The target was an HTH arsR-type domain-containing protein.

Target sequence: MDIFSALADPNRRTIIEMLARKGQLSASDIYGRFNVSPPAVSQHLKILRDARLVSVEKKAQQRLYTINPDKFTELESWVRKLQDMWNVRFDRLEKVLSLEKGGKIWKKKI

Starting minibinder sequence: GKEEHERQAKEFIEIYERPMAFNAKLDDLRVFIRGDLMGDPEIKAEAERAAQRRQAIHERLKAYLANGGSVEAAMKAFLQ

Modelled complex:
């Protein structure tokens, strides 16, 4: 499952936001933030792990989840590509605006 | 005439404002991805500079058009 499909579900996006803010969370930390059942949250965590958007570390009797930062490079590149399409247009406009109009230009050529 | 120029200028300024707002939202998204998710400490300052640049272009556009600058030339550069 690609990153866009894995993040299409709003609950999975919330889990990613929680991990981004906290750095690392146990499964029970994550369960406590949702109205849905623990099995449903576990299924979301499995989807995120299988897409490699999160990693799990077993520590004592806990599963600790963290973000995989490298897997978000594709998403960031896509957003930057959208901005770059607009940046070309901002650049072209800025060049036109740098040309002075009216009497100021003709005065300098005389 | 002057009234037609002022109407066309106002319309194009409004057209410019939409992508300015859209790119501000893309900045917020990039700050979240690169900053919060990927740990890049410089992305927020980069986004702030990009937003400041688009605002500076906005103000220069208003001045350019108020001084009789060509609406057609500005629109062609931005939209084509």
């Amino acid at each position: 499952m690609d990153i866009f499909s894995a993040l299409a579900d709003p609950n999975r996006r919330t889990i990613i936001e929680m991990l981004a803010r906290k750095g690392q969370l146990s499964a029970s930390d994550i369960y406590g933030r949702f109205n849905v059942s623990p099995p449903a949250v576990s299924q979301h965590l499995k989807i995120l792990r299988d897409a490699r958007l999160v990693s799990v570390e077993k520590k004592a009797q806990q599963r600790l989840y963290t973000i995989n930062p490298d897997k978000f490079t594709e998403l960031e590149s896509w957003v930057r590509k959208l901005q770059d399409m607009w940046n070309v247009r901002f650049d072209r406009l800025e060049k036109v605006l740098s040309l002075e109009k009216g009497g100021k230009i003709w005065k300098k050529k005389i | 005439g002057k009234e037609e120029h002022e109407r066309q200028a106002k319309e194009f300024i409004e057209i410019y404002e939409r992508p300015m707002a859209f790119n501000a939202k893309l900045d917020d998204l990039r700050v979240f991805i690169r900053g919060d998710l990927m740990g890049d400490p410089e992305i927020k300052a980069e986004a702030e500079r990009a937003a400041q640049r688009r605002q500076a272009i906005h103000e220069r556009l208003k001045a350019y058009l108020a001084n009789g600058g060509s609406v057609e030339a500005a629109m062609k550069a931005f939209l084509q």

All structures and binding effects described here were predicted by computation rather than measured in a laboratory.

The first variant, with glutamate in place of Arg60 and methionine in place of Gln80, was predicted to preserve affinity. On the binder's second helix, Arg60 had formed a salt bridge with target Glu94, lain against Leu97 and hydrogen-bonded to Ser98. Glutamate paired with target Lys101 instead, which may have compensated. The binder's terminal residue 80 only grazed target Arg92 in either form. The starting design remained the running best.

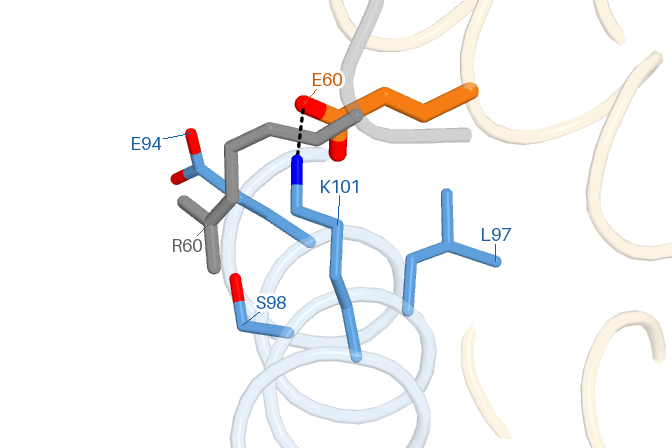
Glutamate (orange) in place of Arg60 (gray), with target Glu94, Leu97, Ser98 and Lys101 in blue. Here and below, any dashes link polar atoms that lie close in one sampled model; the text goes by what most predictions agree on, which may be fewer bonds.

A binder carrying tyrosine in place of Phe22, methionine in place of Ile33, glutamate in place of Arg60 and aspartate in place of Gln80 roughly matched the running best in predicted binding and was not kept. On the first helix, tyrosine preserved the aromatic contact with target Trp86. Methionine retained isoleucine's packing against target Phe72, Leu75 and Glu76 and also reached Val79, without evident benefit.

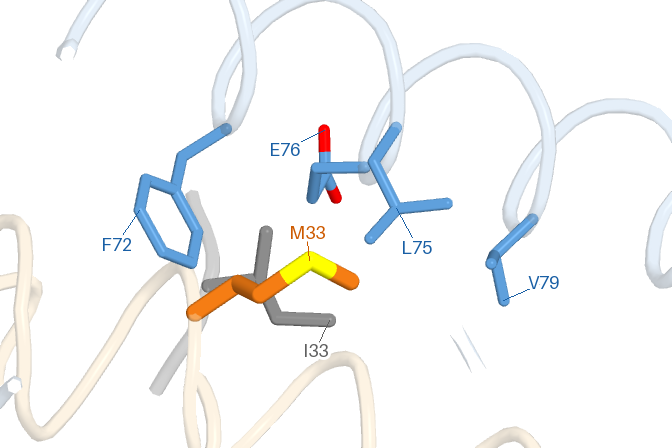
Methionine in place of Ile33, with target Phe72, Leu75, Glu76 and Val79.

As a variant of the running best, valine in place of Tyr16 was modelled as an equally effective binder and was set aside. The smaller first-helix residue still met target Phe90 but no longer reached Leu93. Binder Met20 also settled against Phe90, perhaps offsetting the loss.

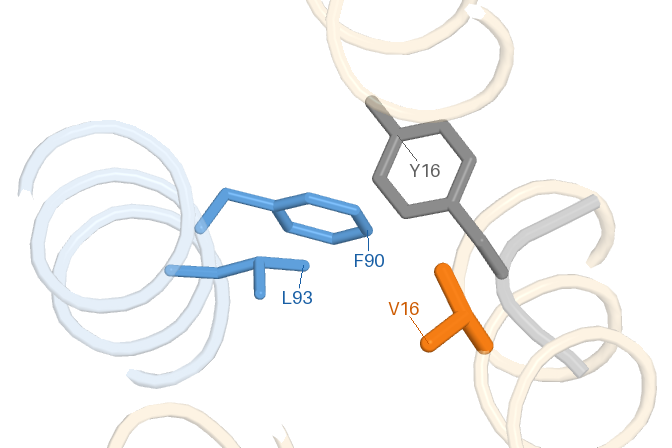
Valine in place of Tyr16, with target Phe90 and Leu93.

Lysine in place of Phe22 made predicted binding stronger. The phenyl ring had rested on target Trp86, whereas lysine only brushed Trp86 and Leu82. Further along the first helix, binder Asn23 gained a hydrogen bond to target Gln83, and binder Leu29 reached target Phe4 and Leu7. Removing the ring, which tyrosine had conserved, may have let the helix seat better. This variant became the running best.

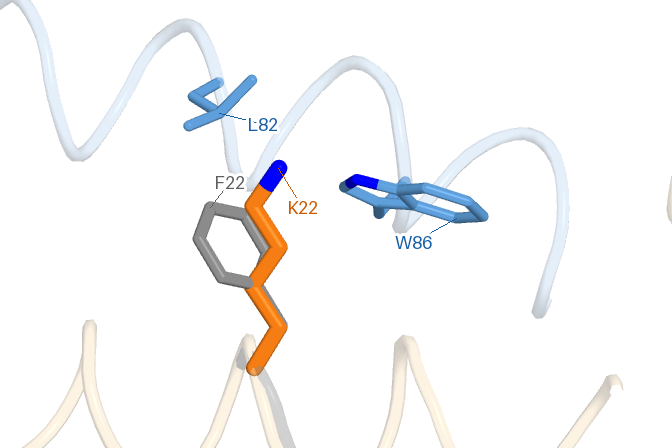
Lysine in place of Phe22, with target Leu82 and Trp86 and the old binder laid onto the new pose.

The variant with aspartate in place of Gln80 was computed to be affinity-preserving and was not adopted. In the running best, the terminal glutamine made a backbone hydrogen bond to target Arg92. Aspartate merely skimmed Arg89 and Arg92, forming no salt bridge despite its complementary charge.

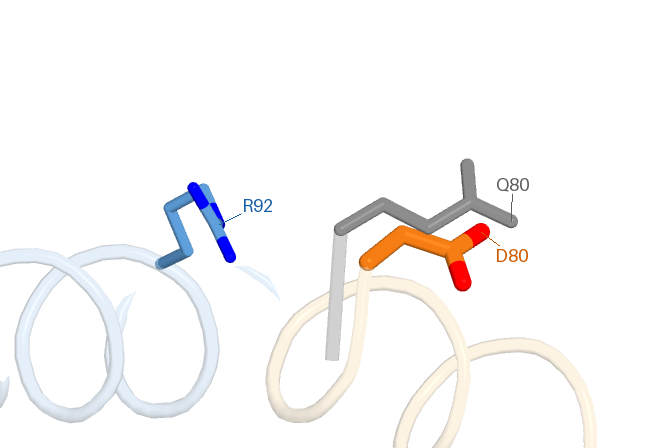
Aspartate in place of Gln80, with target Arg92.

With glutamine in place of Asn23 and lysine in place of Arg34, the binder was predicted to outperform the running best. Glutamine, longer by a methylene group, kept the hydrogen bonding to target Gln83 and extended its packing from Trp86 to Gln83 and Phe90. Lysine, also on the first helix, stayed against target Glu76 without arginine's salt bridge, while binder Asp28 gained one with target Arg13. Fuller packing at position 23 plausibly helped, although neither substitution was tested alone. Both were carried forward.

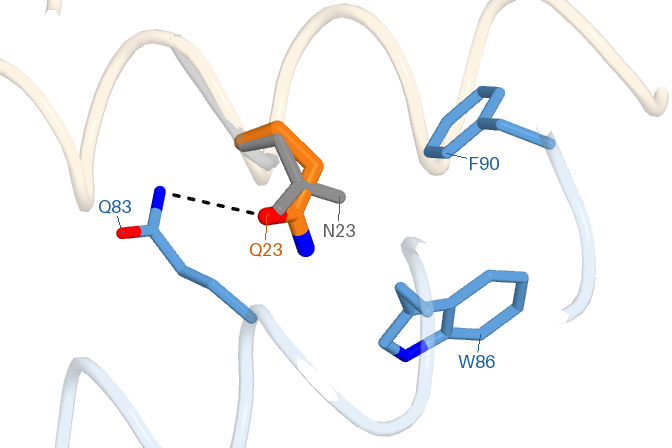
Glutamine in place of Asn23, with target Gln83, Trp86 and Phe90.

The variant combining histidine in place of Gln23, tyrosine in place of Lys34, valine in place of Ile57 and glycine in place of Arg60 was modelled as a far weaker binder and was discarded. Binder residues 23, 26 and 27 all lost their hold on target Gln83. Glycine, which also tends to destabilize helices, gave up the links to target Glu94 and Ser98. Valine kept isoleucine's partners and tyrosine added a hydrogen bond to target Glu76, so histidine and glycine seemed the likelier causes.

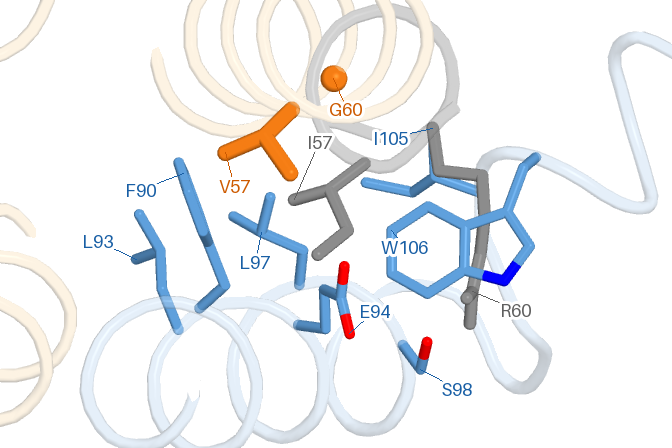
Valine in place of Ile57 and glycine in place of Arg60, with target Phe90, Leu93, Glu94, Leu97, Ser98, Ile105 and Trp106.

Serine in place of His5 and arginine in place of Ala63 made essentially no difference to predicted binding. These positions, on the first and second helices, had no stable contact with the target before or after. The running best stood.

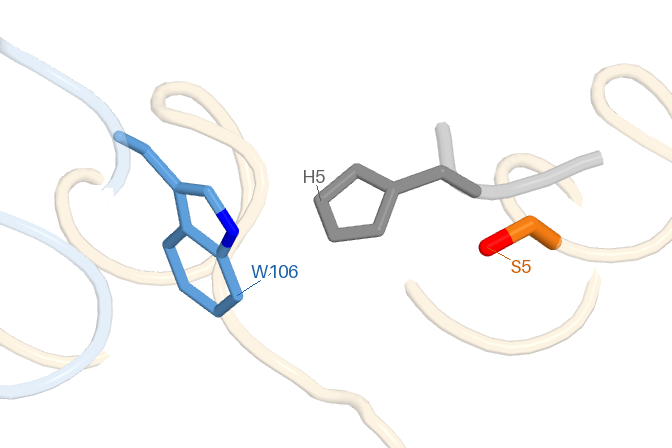
Serine in place of His5, with target Trp106.

The variant with phenylalanine in place of Asp28 and tryptophan in place of Arg54 was predicted to lower affinity sharply and was dropped. Phenylalanine lay against target Arg13 but could not reproduce aspartate's salt bridge. On the second helix, tryptophan met target Phe90 as arginine had. The lost charge pair or the bulk of the new rings could have been responsible.

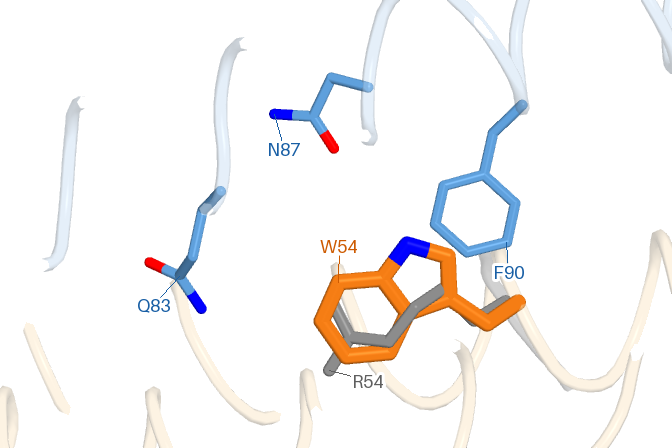
Tryptophan in place of Arg54, with target Gln83, Asn87 and Phe90.

A binder carrying isoleucine in place of Pro19, methionine in place of Gln23, arginine in place of Lys34 and leucine in place of Phe78 surpassed the running best in computed binding. Isoleucine, better suited than proline to the middle of a helix, reached target Phe90 as well as Trp86. Methionine covered both rings and Gln83 without glutamine's hydrogen bonds, while the restored arginine simply lay against target Glu76. On the third helix, leucine lost target Leu93 but kept Trp86, Arg89 and Phe90 and made a backbone hydrogen bond to Arg89. A better nonpolar fit around the target's rings was a reasonable inference, though no single substitution could be credited. This variant became the running best.

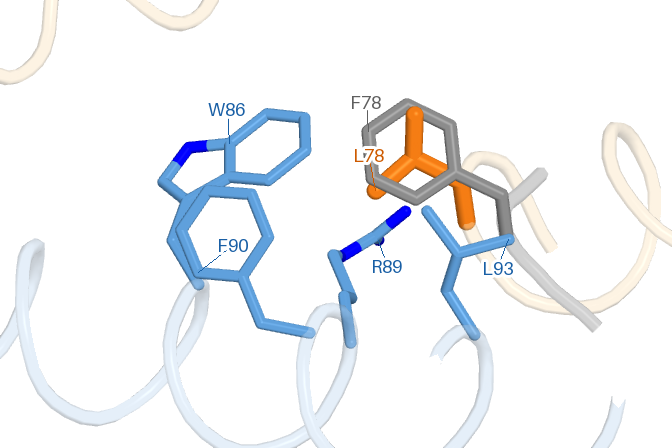
Leucine in place of Phe78, with target Trp86, Arg89, Phe90 and Leu93.

With isoleucine in place of both Leu29 and Leu37, methionine in place of Ala77 and tyrosine in place of Leu78, the design was expected to be a much weaker binder. The isoleucines, which branch nearer the backbone, lost target Leu7 and Leu75 at position 29 and exchanged target Glu17 and Phe72 for Ala20 at position 37. Methionine took over the partners of binder Leu78, leaving tyrosine scarcely in contact and suggesting a shifted third helix. Binder Asp28 also lost its salt bridge to target Arg13. None of these substitutions was kept.

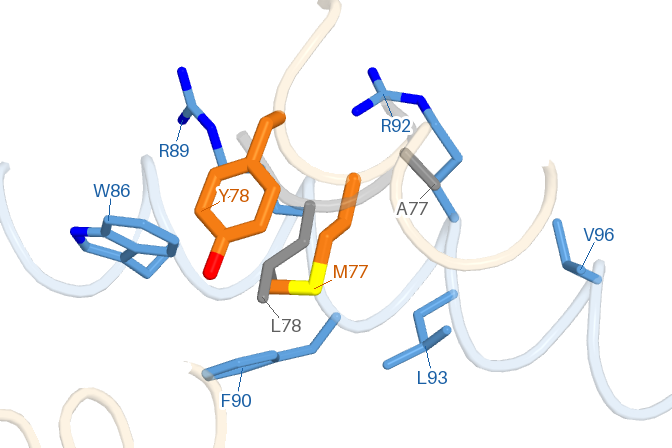
Methionine in place of Ala77 and tyrosine in place of Leu78, with target Trp86, Arg89, Phe90, Arg92, Leu93 and Val96.

Lysine in place of both Tyr16 and Arg30, glutamate in place of Arg54 and tyrosine in place of Leu61 made predicted binding far weaker, and the variant was rejected. It could not be placed reliably on the target, so its contacts were unknown. The replaced residues had covered target Phe90, Leu93 and Leu97 and bonded to Glu76 and Gln83. Altered charges beside that nonpolar surface may have been costly.

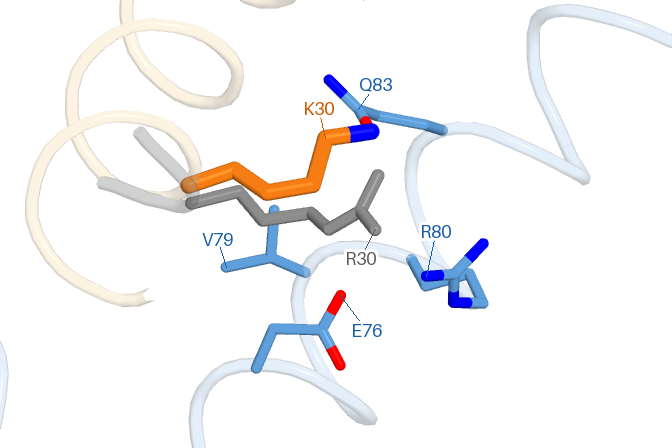
Lysine in place of Arg30, with target Glu76, Val79, Arg80 and Gln83.

The variant with tyrosine in place of His5 and glutamate in place of Ala63 was modelled as affinity-preserving and was not retained. Once again neither position engaged the target steadily, which probably explained their tolerance of such different side chains.

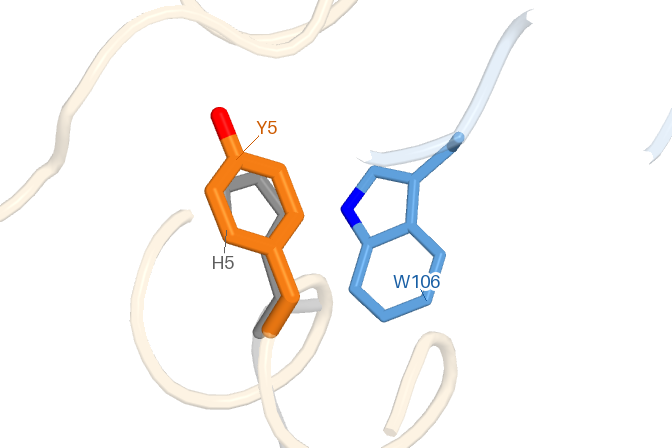
Tyrosine in place of His5, with target Trp106.

Carrying phenylalanine in place of Leu26 and histidine in place of Met38, the binder was about level with the running best in predicted binding. On the first helix, phenylalanine met target Phe4, Val79, Leu82 and Gln83 just as leucine had, and histidine gave up only a glancing contact with target Thr73. The running best was unchanged.

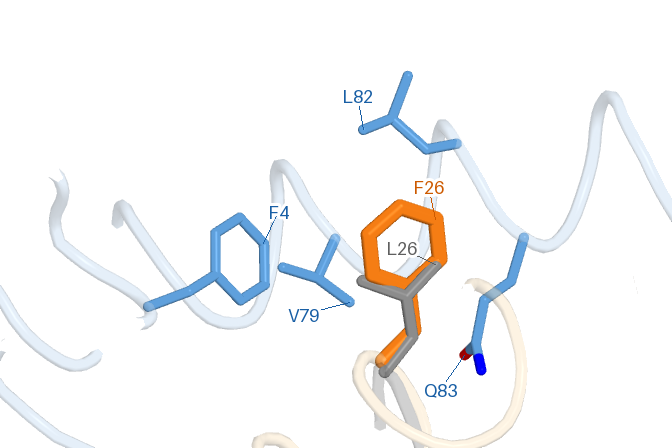
Phenylalanine in place of Leu26, with target Phe4, Val79, Leu82 and Gln83.

A variant with methionine in place of Glu6, leucine in place of Arg34, glutamate in place of Tyr64 and histidine in place of Leu78 was computed to be a far weaker binder and was discarded. No trustworthy arrangement of the complex emerged. Binder Glu6 had made no lasting contact, and Arg34 had rested on target Glu76. Binder Tyr64 had lain against target Val96, Leu97 and Glu100, an unpromising setting for an acid, and histidine may have suited target Trp86 and Phe90 less well than leucine did.

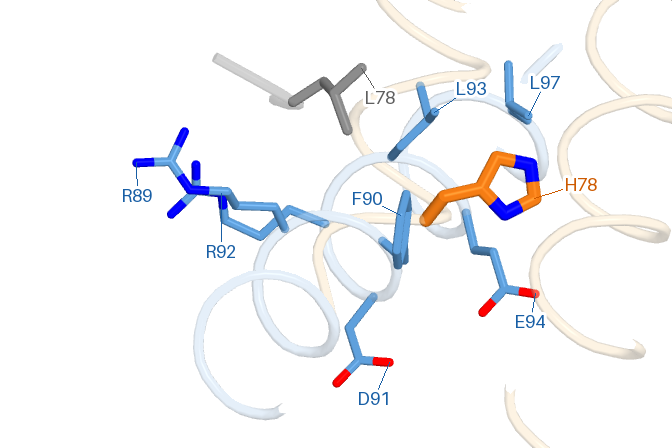
Histidine in place of Leu78, laid onto the earlier design's pose, with target Arg89 through Glu94 and Leu97.

Methionine in place of Arg30 and aspartate in place of Ala66 left predicted binding about the same, and neither was adopted. Methionine kept the packing on target Glu76, Val79 and Arg80 but lost the Glu76 salt bridge and Gln83 hydrogen bond. In possible compensation, it removed a positive charge beside target Arg80, which now paired with binder Glu46. Binder position 66 had no steady partner.

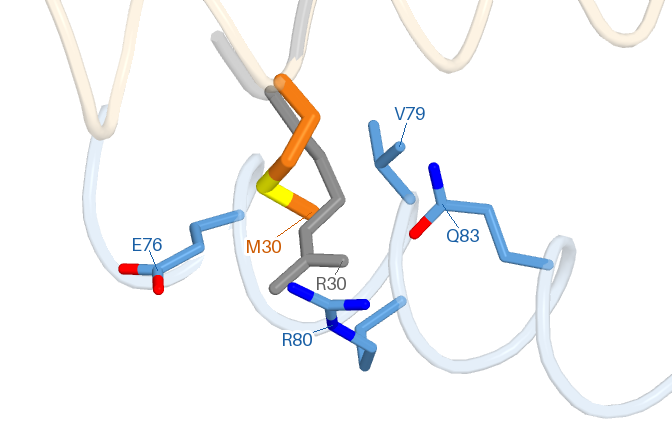
Methionine in place of Arg30, with target Glu76, Val79, Arg80 and Gln83.

The variant with valine in place of Leu37 and lysine in place of Arg54 was predicted to maintain affinity and was set aside. The shorter valine held target Phe72 but lost Ile16 and Glu17. Its neighbours may have made up the difference, as binder Asp36 met target Glu17 and binder Met38 met target Phe72 and Thr73. Lysine, like arginine, lay against target Phe90.

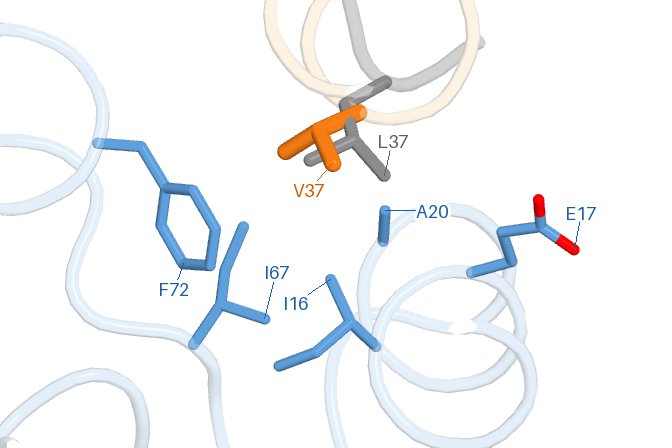
Valine in place of Leu37, with target Ile16, Glu17, Ala20, Ile67 and Phe72.

A binder with lysine in place of Arg54 and phenylalanine in place of Tyr64 roughly matched the running best in modelled binding and did not replace it. Lysine again met target Phe90. Phenylalanine stayed on target Val96 and Leu97 and exchanged Glu100 for Gly102, suggesting that the tyrosine hydroxyl was dispensable.

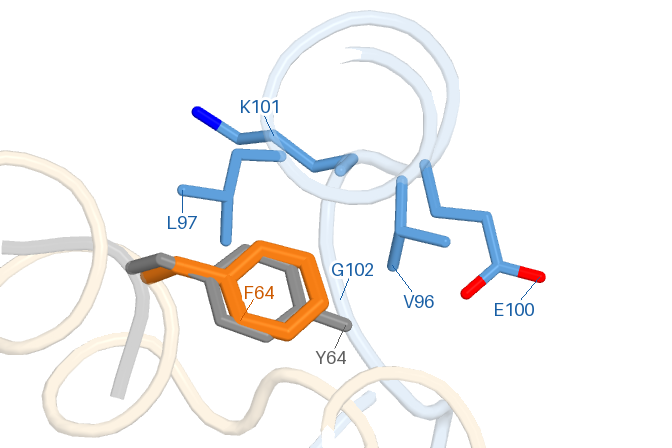
Phenylalanine in place of Tyr64, with target Val96, Leu97, Glu100, Lys101 and Gly102.

The best design overall carried isoleucine in place of Pro19, lysine in place of Phe22, methionine in place of Asn23 and leucine in place of Phe78. It was predicted to bind far better than the starting design, and its interface was modelled with confidence.

Final sequence: GKEEHERQAKEFIEIYERIMAKMAKLDDLRVFIRGDLMGDPEIKAEAERAAQRRQAIHERLKAYLANGGSVEAAMKALLQ

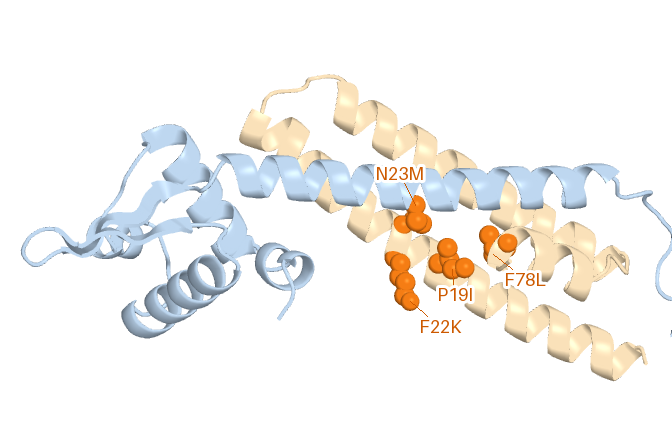
The final complex, with the target in pale blue, the binder in pale orange and the side chains that differ from the start as orange spheres.

Taken together, the predictions favored a binder that covered target Trp86 and Phe90 with nonpolar, nonaromatic side chains at positions 19, 23 and 78, and that had lysine rather than a ring at 22, the only gain traced to a single substitution. Binder Leu26, Leu29, Ile33 and Leu37 continued the hydrophobic face over target Phe4, Leu7, Ile16, Phe72, Leu75 and Val79, while binder Ile57, Leu61 and an aromatic residue at 64 covered the target helix from Phe90 to Leu97. The favored polar contacts joined binder Asp27 to target Gln83 and binder Asp28 to target Arg13. Long side chains suited binder positions 30 (arginine or methionine) and 54 (arginine or lysine), either charge found a partner at 60, and positions 5, 63 and 80 mattered little.

The predictions disfavored variants that loosened the hold on target Gln83 or broke the salt bridge to Arg13, as well as those with glycine at binder position 60, tryptophan or glutamate at 54, glutamate at 64, a large residue at 77 or a polar ring at 78. Each of these came with other substitutions, so the evidence was for avoiding the combinations, and the cost of any one change remained uncertain.